Designing a minibinder against a bacterial orotate phosphoribosyltransferase

The binder covers a stretch of strand and loop on bacterial orotate phosphoribosyltransferase, along with the neighboring parts of the helices. This surface mixes exposed backbone, hydrophobic side chains and charged groups. All structures and binding effects described here come from prediction, with no laboratory measurement behind them.

Target sequence: MADANRERLKEILQKKSLLRGDFTLTSGKKSTYYIDARLTTLDAEGVNLIGTIFLEEIKKDSSINAVGGPTMGADPIVGSVLALSHEAGYPLVGFLVRKQEKGHGTAKLIEGNLKPGDKVVMIEDVVTTGGSVIKAINAVRDSGAEVSKLLVIVDREEGAKSKFEEMGVKFFSIFQIRELL

Starting binder sequence: GRKLIVKLYNNGELVITVTHPFDGDIIIPKVTLPEDLSEYPYSISETLKMLLEAAKSGSEEEFMEKIEKIKKYAEDNGVEFIDREVPLDEPNQ

Co-folded model of the target and the binder:
């Protein structure tokens, strides 16, 4: 059952989100792939599978009561998890974290229903080095919430896992990029 | 071979160069991309996917029919599509 959901999601990601080719990035680096997870997270079947897998992971720690992530990659995923949590009788509180160009102090970046003291799972669609997600985690912590875990669809295996573990944030990815190639 | 230069972003320049030498073979185009498309409209990723599929065409006629459909998709979704051929030995501009 869980393996079947994962295998179907892999097929959708490979068909919709993964572009294969002979790419030269503007940095000069070469790549055989490019990925835009939005092509899957805005697909009805894709986002339902992602939400199902992530809700199962969230439920492993009954102290988790909130789910959120940086906009706009997290938005459809958070919506899916929230809807499924309601259906399961496991209501979660949802939030999103706005991008900040240059902020001062504790400017409010958080949209939604997050409260101080909430224990949070963070969501992201694809993670590389983790820099943008780290900023979102820090904003959530500054609001008085505890960040327990980060869930991502795809880890591009560029060093993000060890960074999050050093911050005291557990890390779960549905796929590593090499599984999709 | 001929180059097809596609400009896929109308608020700033994002240039994707697709090379399709016409000889009847299916050729995967060389594509120059930014590191991260997440700051660009969703339709740019869809357009790129359609261009890569079109590059698998078995004839120039089939390829150009697909390009016309891709152009309409891009225009309908607010993505500027400029296609032009350039000479093989074009001087610097």
């Amino acid at each position: 059952m869980a393996d079947a959901n994962r295998e179907r999601l892999k097929e959708i990601l490979q068909k919709k989100s993964l572009l294969r080719g002979d790419f030269t990035l503007t940095s000069g680096k070469k790549s055989t792939y490019y990925i835009d997870a939005r092509l899957t997270t805005l697909d009805a079947e894709g986002v339902n599978l992602i939400g199902t897998i992530f809700l199962e992971e969230i439920k492993k720690d009954s102290s988790i009561n909130a789910v959120g992530g940086p906009t706009m990659g997290a938005d459809p995923i958070v919506g899916s998890v929230l809807a499924l949590s309601h259906e399961a009788g496991y209501p979660l509180v949802g939030f999103l974290v706005r991008k900040q160009e240059k902020g001062h102090g504790t400017a409010k970046l958080i949209e939604g229903n997050l409260k101080p003291g909430d224990k949070v799972v963070m969501i992201e669609d694809v993670v590389t080095t983790g820099g943008s997600v780290i900023k979102a985690i820090n904003a959530v912590r500054d609001s008085g919430a505890e960040v327990s875990k980060l869930l991502v669809i795809v880890d591009r295996e560029e060093g993000a896992k060890s960074k999050f573990e050093e911050m005291g944030v557990k890390f779960f990815s549905i796929f590593q990029i090499r599984e999709l190639l | 071979g001929r180059k097809l230069i596609v400009k896929l972003y109308n608020n700033g320049e994002l240039v994707i160069t697709v090379t399709h030498p016409f000889d009847g073979d299916i050729i995967i185009p060389k594509v120059t991309l930014p590191e991260d498309l997440s700051e660009y409209p969703y339709s740019i990723s869809e357009t790129l996917k359609m261009l890569l599929e079109a590059a698998k065409s078995g004839s120039e006629e089939e390829f150009m029919e697909k390009i016309e459909k891709i152009k309409k998709y891009a225009e309908d979704n607010g993505v500027e599509f400029i296609d032009r051929e350039v000479p093989l030995d074009e001087p610097n501009q």

The binder's third strand pairs with the target backbone at Thr24 and Thr26, and the following loop wraps around target Tyr34. Its first helix lies across target Leu19, Asp36, Arg38, Leu39 and Leu42. Every edit is in the binder, and each variant is built on the running best, initially the starting design.

Consider p.Glu35Gln, p.Tyr40Glu, p.Lys49Arg and p.Leu52Met: predicted affinity falls. Binder Lys49 bonds to the backbone of target Lys15, and binder Leu52 rests on target Leu19 and Phe23. Even conservative replacements could disturb that fit, but the variant cannot be placed reliably, and the loop edits may equally be responsible.

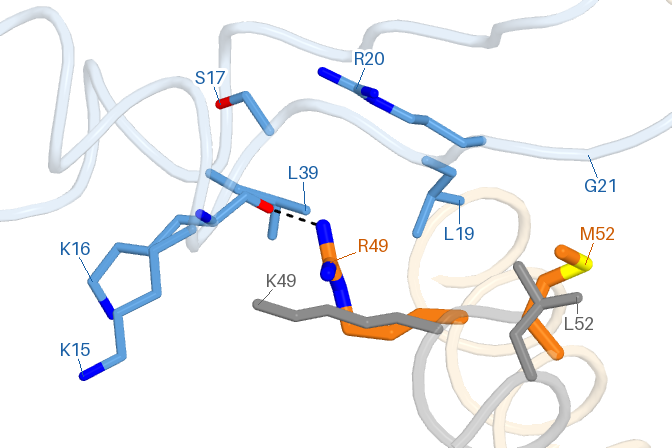
Binder edits p.Lys49Arg and p.Leu52Met near target Lys15, Lys16 and Leu19, with old side chains gray, new ones orange and target residues blue. The close-ups each come from a single predicted structure, whose polar contacts are dashed; the discussion ignores those that don't recur across predictions.

With p.Ile28Leu, p.Leu33Gln, p.Tyr42Ile and p.Ser45Asn, the binder is predicted to hold more loosely. Its position becomes uncertain. Glutamine puts a polar amide where binder Leu33 meets target Phe23 and Tyr34, a plausible cost among several.

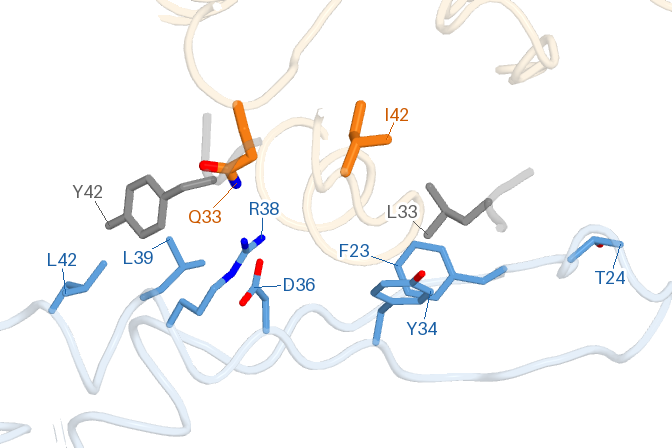
Edits p.Leu33Gln and p.Tyr42Ile, overlaid on the earlier pose, near target Phe23, Tyr34, Arg38 and Leu42.

Per the model, binding after p.Pro29Ala and p.Tyr42Lys moves downward. Binder Pro29 only grazes the target, whereas Tyr42 lies against target Arg38, Leu39 and Leu42. No dependable complex emerges, perhaps because lysine brings positive charge beside the arginine.

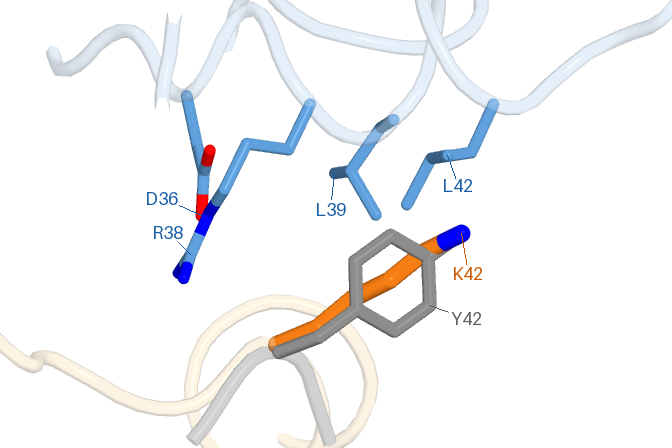
Edit p.Tyr42Lys, overlaid on the earlier pose, near target Arg38, Leu39 and Leu42.

For p.Val31Ser, p.Glu35Asp, p.Leu37Glu and p.Ser45Asp, the computed verdict is unfavorable. The docking is unresolved. Binder Val31 and Leu37 give up hydrophobic side chains that cover target Phe23 and Tyr34, and a carboxylate replaces the serine bonded to target Asp36, inviting repulsion.

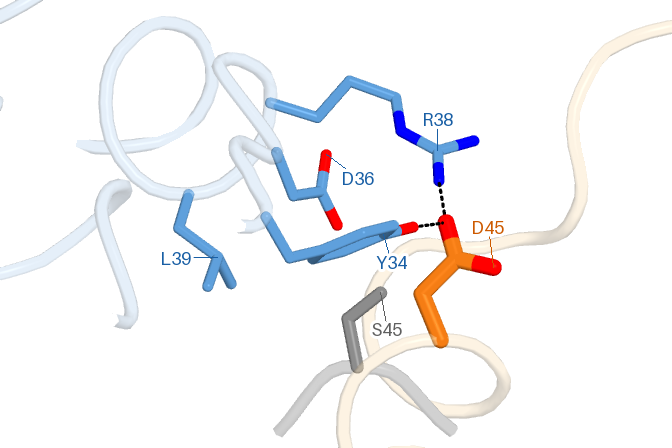
Edit p.Ser45Asp near target Asp36, Arg38 and Leu39.

Take p.Glu35Asp, p.Glu46Tyr, p.Asp83Tyr and p.Asn92Asp: predicted affinity rises. Like the glutamate, binder Asp35 contacts target Leu25, Ser27 and Tyr34, but it adds hydrogen bonds to Thr26 and the backbone of that loop, suggesting that the shorter acid fits more snugly. Binder Tyr46 settles onto target Leu39, which glutamate only brushed, while positions 83 and 92 make no lasting contact. The credit cannot be divided, and all four edits enter the running best.

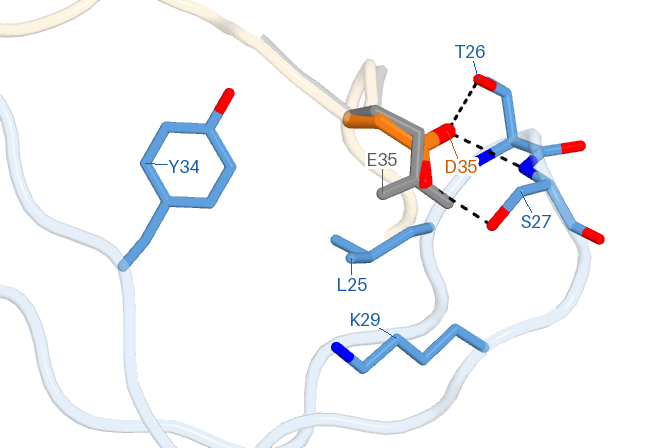
Edit p.Glu35Asp near target Leu25, Thr26, Ser27 and Tyr34.

With p.Pro34Met, p.Asp35Ser, p.Ser38Phe and p.Tyr42Phe, modelled binding is much looser. Binder Pro34 and Ser38 engage target Tyr34 and Arg38 through backbone hydrogen bonds, so replacing them may reshape the loop. Without a trustworthy structure, that remains conjecture.

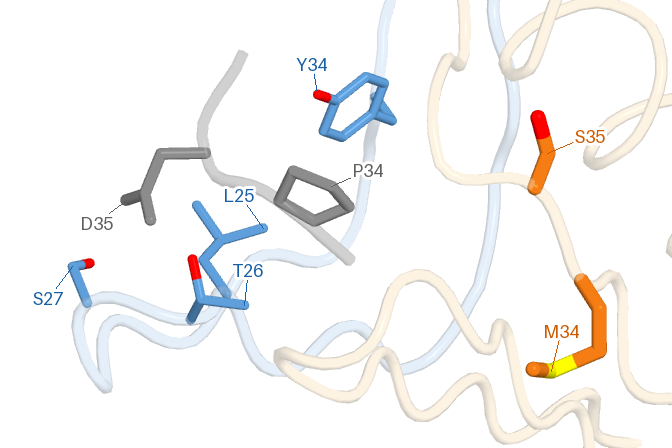
Edits p.Asp35Ser and p.Pro34Met, overlaid on the earlier pose, near target Thr26, Ser27 and Tyr34.

After p.Leu33Gln, p.Asp35Asn, p.Leu48Arg and p.Lys49Phe, predicted binding drops sharply. The model finds no convincing arrangement. Binder Leu33 covers target Phe23 and Tyr34, and binder Leu48 covers target Leu19, so an amide and a charge probably suit these greasy sites poorly.

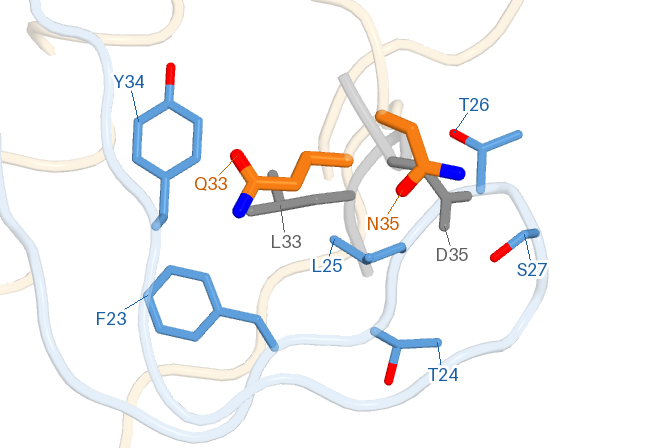
Edits p.Leu33Gln and p.Asp35Asn near target Phe23, Thr26, Ser27 and Tyr34.

For p.Asp35Pro, p.Leu37Met, p.Ser45Asn and p.Lys49His, the computed effect is about neutral. Binder Pro35 keeps target Leu25 but forfeits the aspartate's hydrogen bonds. Binder Met37 stays on target Tyr34 and adds a backbone bond to Arg38, while binder Asn45 still bonds to target Asp36. Binder His49 retains only target Leu19, and packing elsewhere on target Phe23 and Leu39 disappears. The Asp35 network thus seems dispensable in this setting, though the running best stays unchanged.

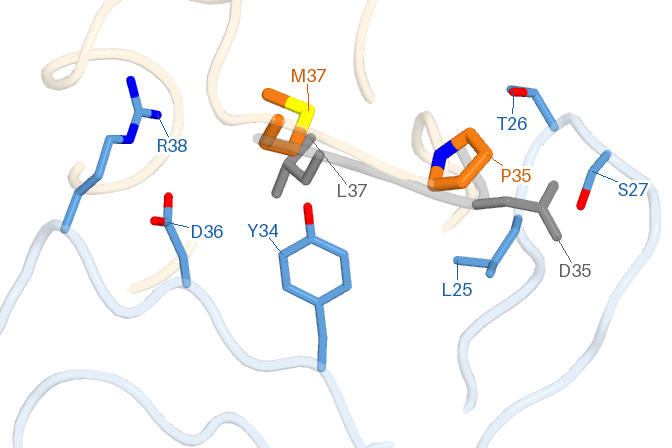
Edits p.Asp35Pro and p.Leu37Met near target Leu25, Tyr34 and Arg38.

Consider p.Leu37Val and p.Ser45Glu: expected affinity is greatly lowered. No reliable placement survives. Valine may be too short to cover target Tyr34 as leucine and methionine do, and glutamate again sets an acid against target Asp36.

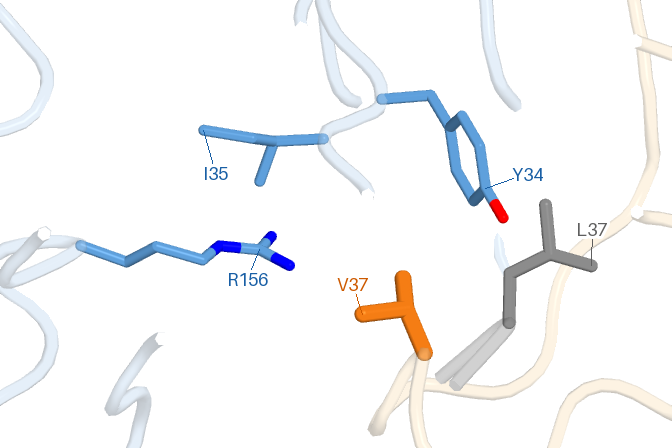
Edit p.Leu37Val near target Tyr34 and Ile35.

With p.Asp35Asn, p.Tyr40Phe, p.Pro41Met and p.Lys49Phe, the predicted grip is far weaker. Phenylalanine cannot donate the side-chain bond that binder Lys49 offers the backbone of target Lys15, but the tolerated histidine lost it too. Altering binder Tyr40 and Pro41 beside target Arg38 may matter, although the uncertain structure leaves the cause open.

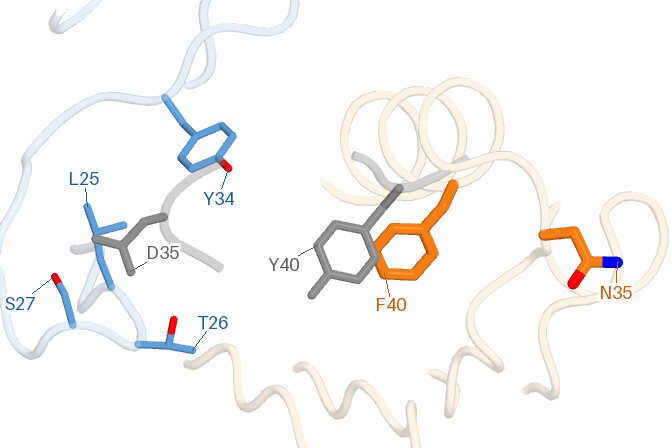
Edits p.Asp35Asn and p.Tyr40Phe, overlaid on the earlier pose, with target Leu25, Ser27 and Tyr34.

Per the model, p.Glu39Trp and p.Tyr46Trp send binding steeply downward. Binder Glu39 forms a salt bridge with target Lys99 that tryptophan cannot make, and the larger ring at binder position 46 may crowd target Leu39. Either could explain why no clear binding mode remains.

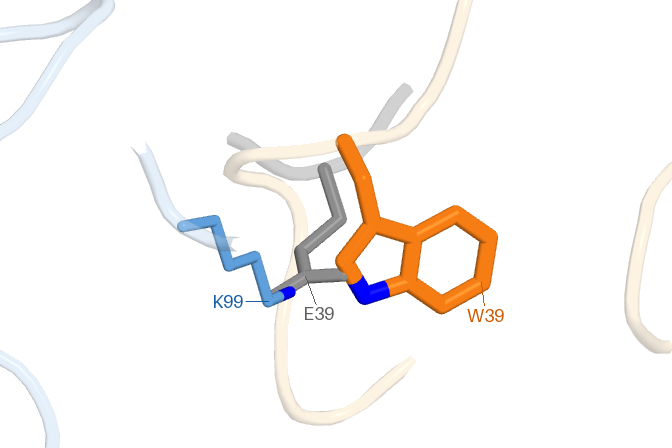
Edit p.Glu39Trp near target Lys99.

The prediction for p.Val31Asp and p.Pro34Phe is strongly unfavorable. Binder Val31 pairs with the backbone of target Asp22 and Thr24 while leaning on Phe23. Aspartate is a poor strand former and unsuited to that ring, and losing the proline may loosen the loop at target Tyr34. The complex is left ill defined.

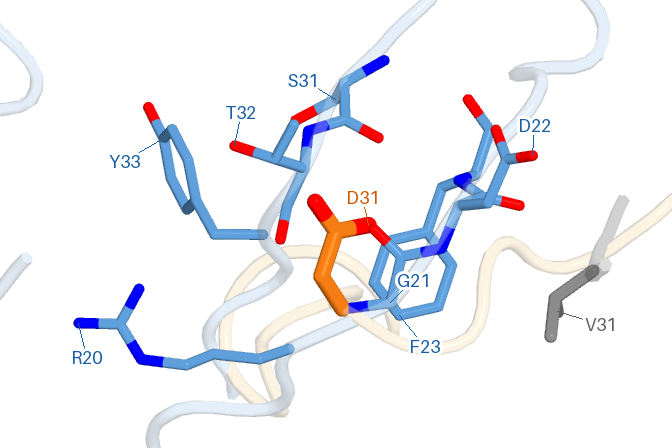
Edit p.Val31Asp, overlaid on the earlier pose, near target Asp22 and Phe23.

Take p.Ile28Arg, p.Pro29Asn, p.Pro34Trp and p.Leu37Gly: predicted affinity falls a long way. Binder Ile28 sits against target Gly21, and glycine strips away the side chain covering target Tyr34. With two prolines also gone, extra flexibility may contribute to the lack of a settled pose.

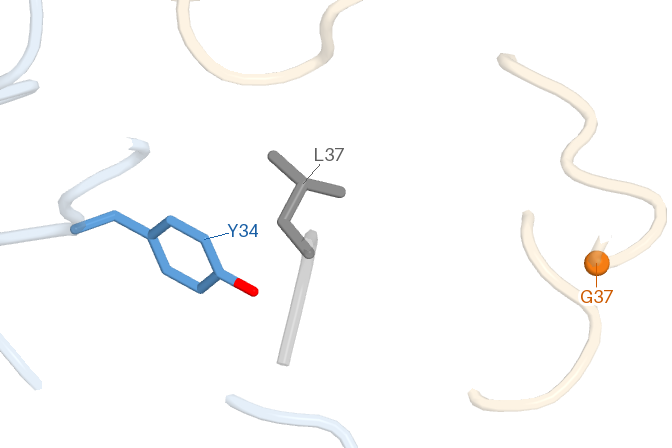
Edit p.Leu37Gly, overlaid on the earlier pose, near target Tyr34.

With p.Tyr42Glu and p.Glu60Arg, the binder is predicted to hold much more tightly. Binder Glu42 keeps the tyrosine's contacts with target Arg38 and Leu42 but loses Leu39. Its charge may complement the arginine, although no salt bridge appears, and binder Arg60 has no persistent target contact. Elsewhere, binder Leu33 gains target Leu25, and binder Asp35 drops a hydrogen bond to target Thr26. These shifts hardly explain so large a gain, but both edits join the running best.

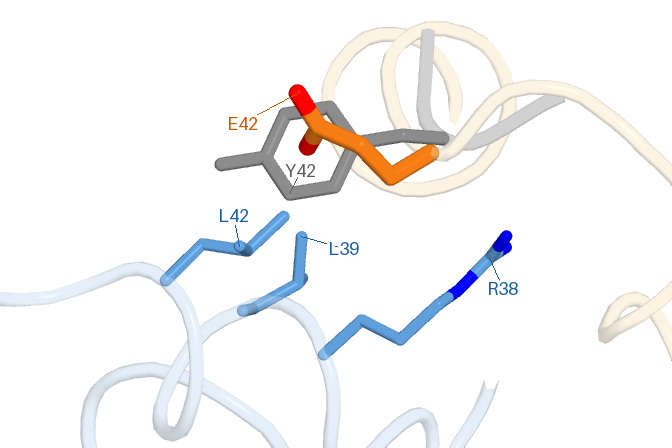
Edit p.Tyr42Glu near target Arg38, Leu39 and Leu42.

After p.Val31Phe, p.Leu33Phe and p.Ser45Asn, modelled binding declines severely. The binder has no secure position. Asparagine at 45 was tolerated earlier, so suspicion falls on the rings, which may be too bulky for the paired strand beside target Phe23, Leu25 and Tyr34.

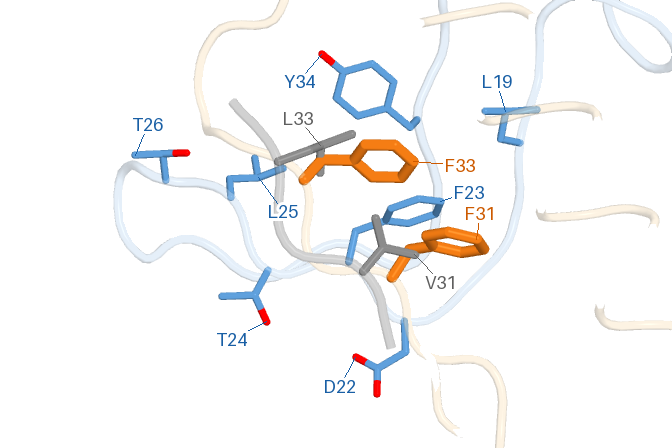
Edits p.Leu33Phe and p.Val31Phe, overlaid on the earlier pose, near target Phe23, Leu25 and Tyr34.

For p.His20Phe, p.Thr32Ile and p.Glu42Tyr, the computed verdict is favorable. The restored binder Tyr42 regains target Leu39 alongside Arg38 and Leu42, while binder Ser38 loses its backbone bond to target Arg38. Binder Phe20 makes no sustained contact, and Ile32, like threonine, only skims target Thr24, so any benefit from them may be internal. Since gains accompany both removing and restoring Tyr42, the companion edits may matter more. All three are kept.

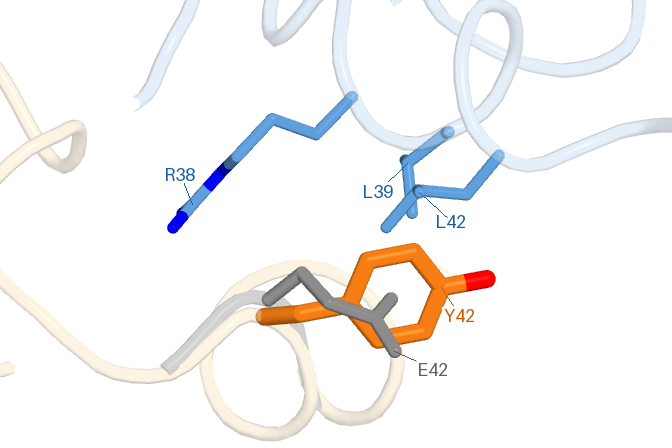
Edit p.Glu42Tyr near target Arg38, Leu39 and Leu42.

This variant is the overall best, with a confidently modelled interface and far stronger predicted binding than the start. Its net edits are p.His20Phe, p.Thr32Ile, p.Glu35Asp, p.Glu46Tyr, p.Glu60Arg, p.Asp83Tyr and p.Asn92Asp.

Final binder sequence: GRKLIVKLYNNGELVITVTFPFDGDIIIPKVILPDDLSEYPYSISYTLKMLLEAAKSGSREEFMEKIEKIKKYAEDNGVEFIYREVPLDEPDQ

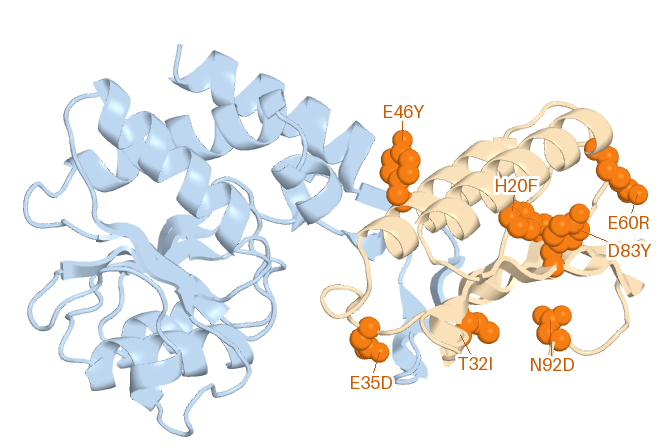
The final complex, with the target pale blue, the binder pale orange and side chains that differ from the start as orange spheres.

The predictions favor a binder strand paired with target Asp22, Thr24 and Thr26, with modest aliphatic side chains at binder positions 31 and 33 against target Phe23. In the binder loop, they favor proline at 34, aspartate at 35 facing target Ser27 (proline is tolerated), and leucine or methionine at 37 on target Tyr34. Along the binder helix, they favor tyrosine or glutamate at 42 by target Arg38, a small neutral hydrogen-bond donor at 45 for target Asp36, and tyrosine at 46 on target Leu39. Binder Leu48, Lys49 and Leu52 cover target Leu19.

They disfavor polar or aromatic replacements at binder positions 31 and 33, a shortened side chain at 37, lysine at 42, an acid at 45, and tryptophan at 39 and 46. Because edits always came in groups, each of these preferences is an inference.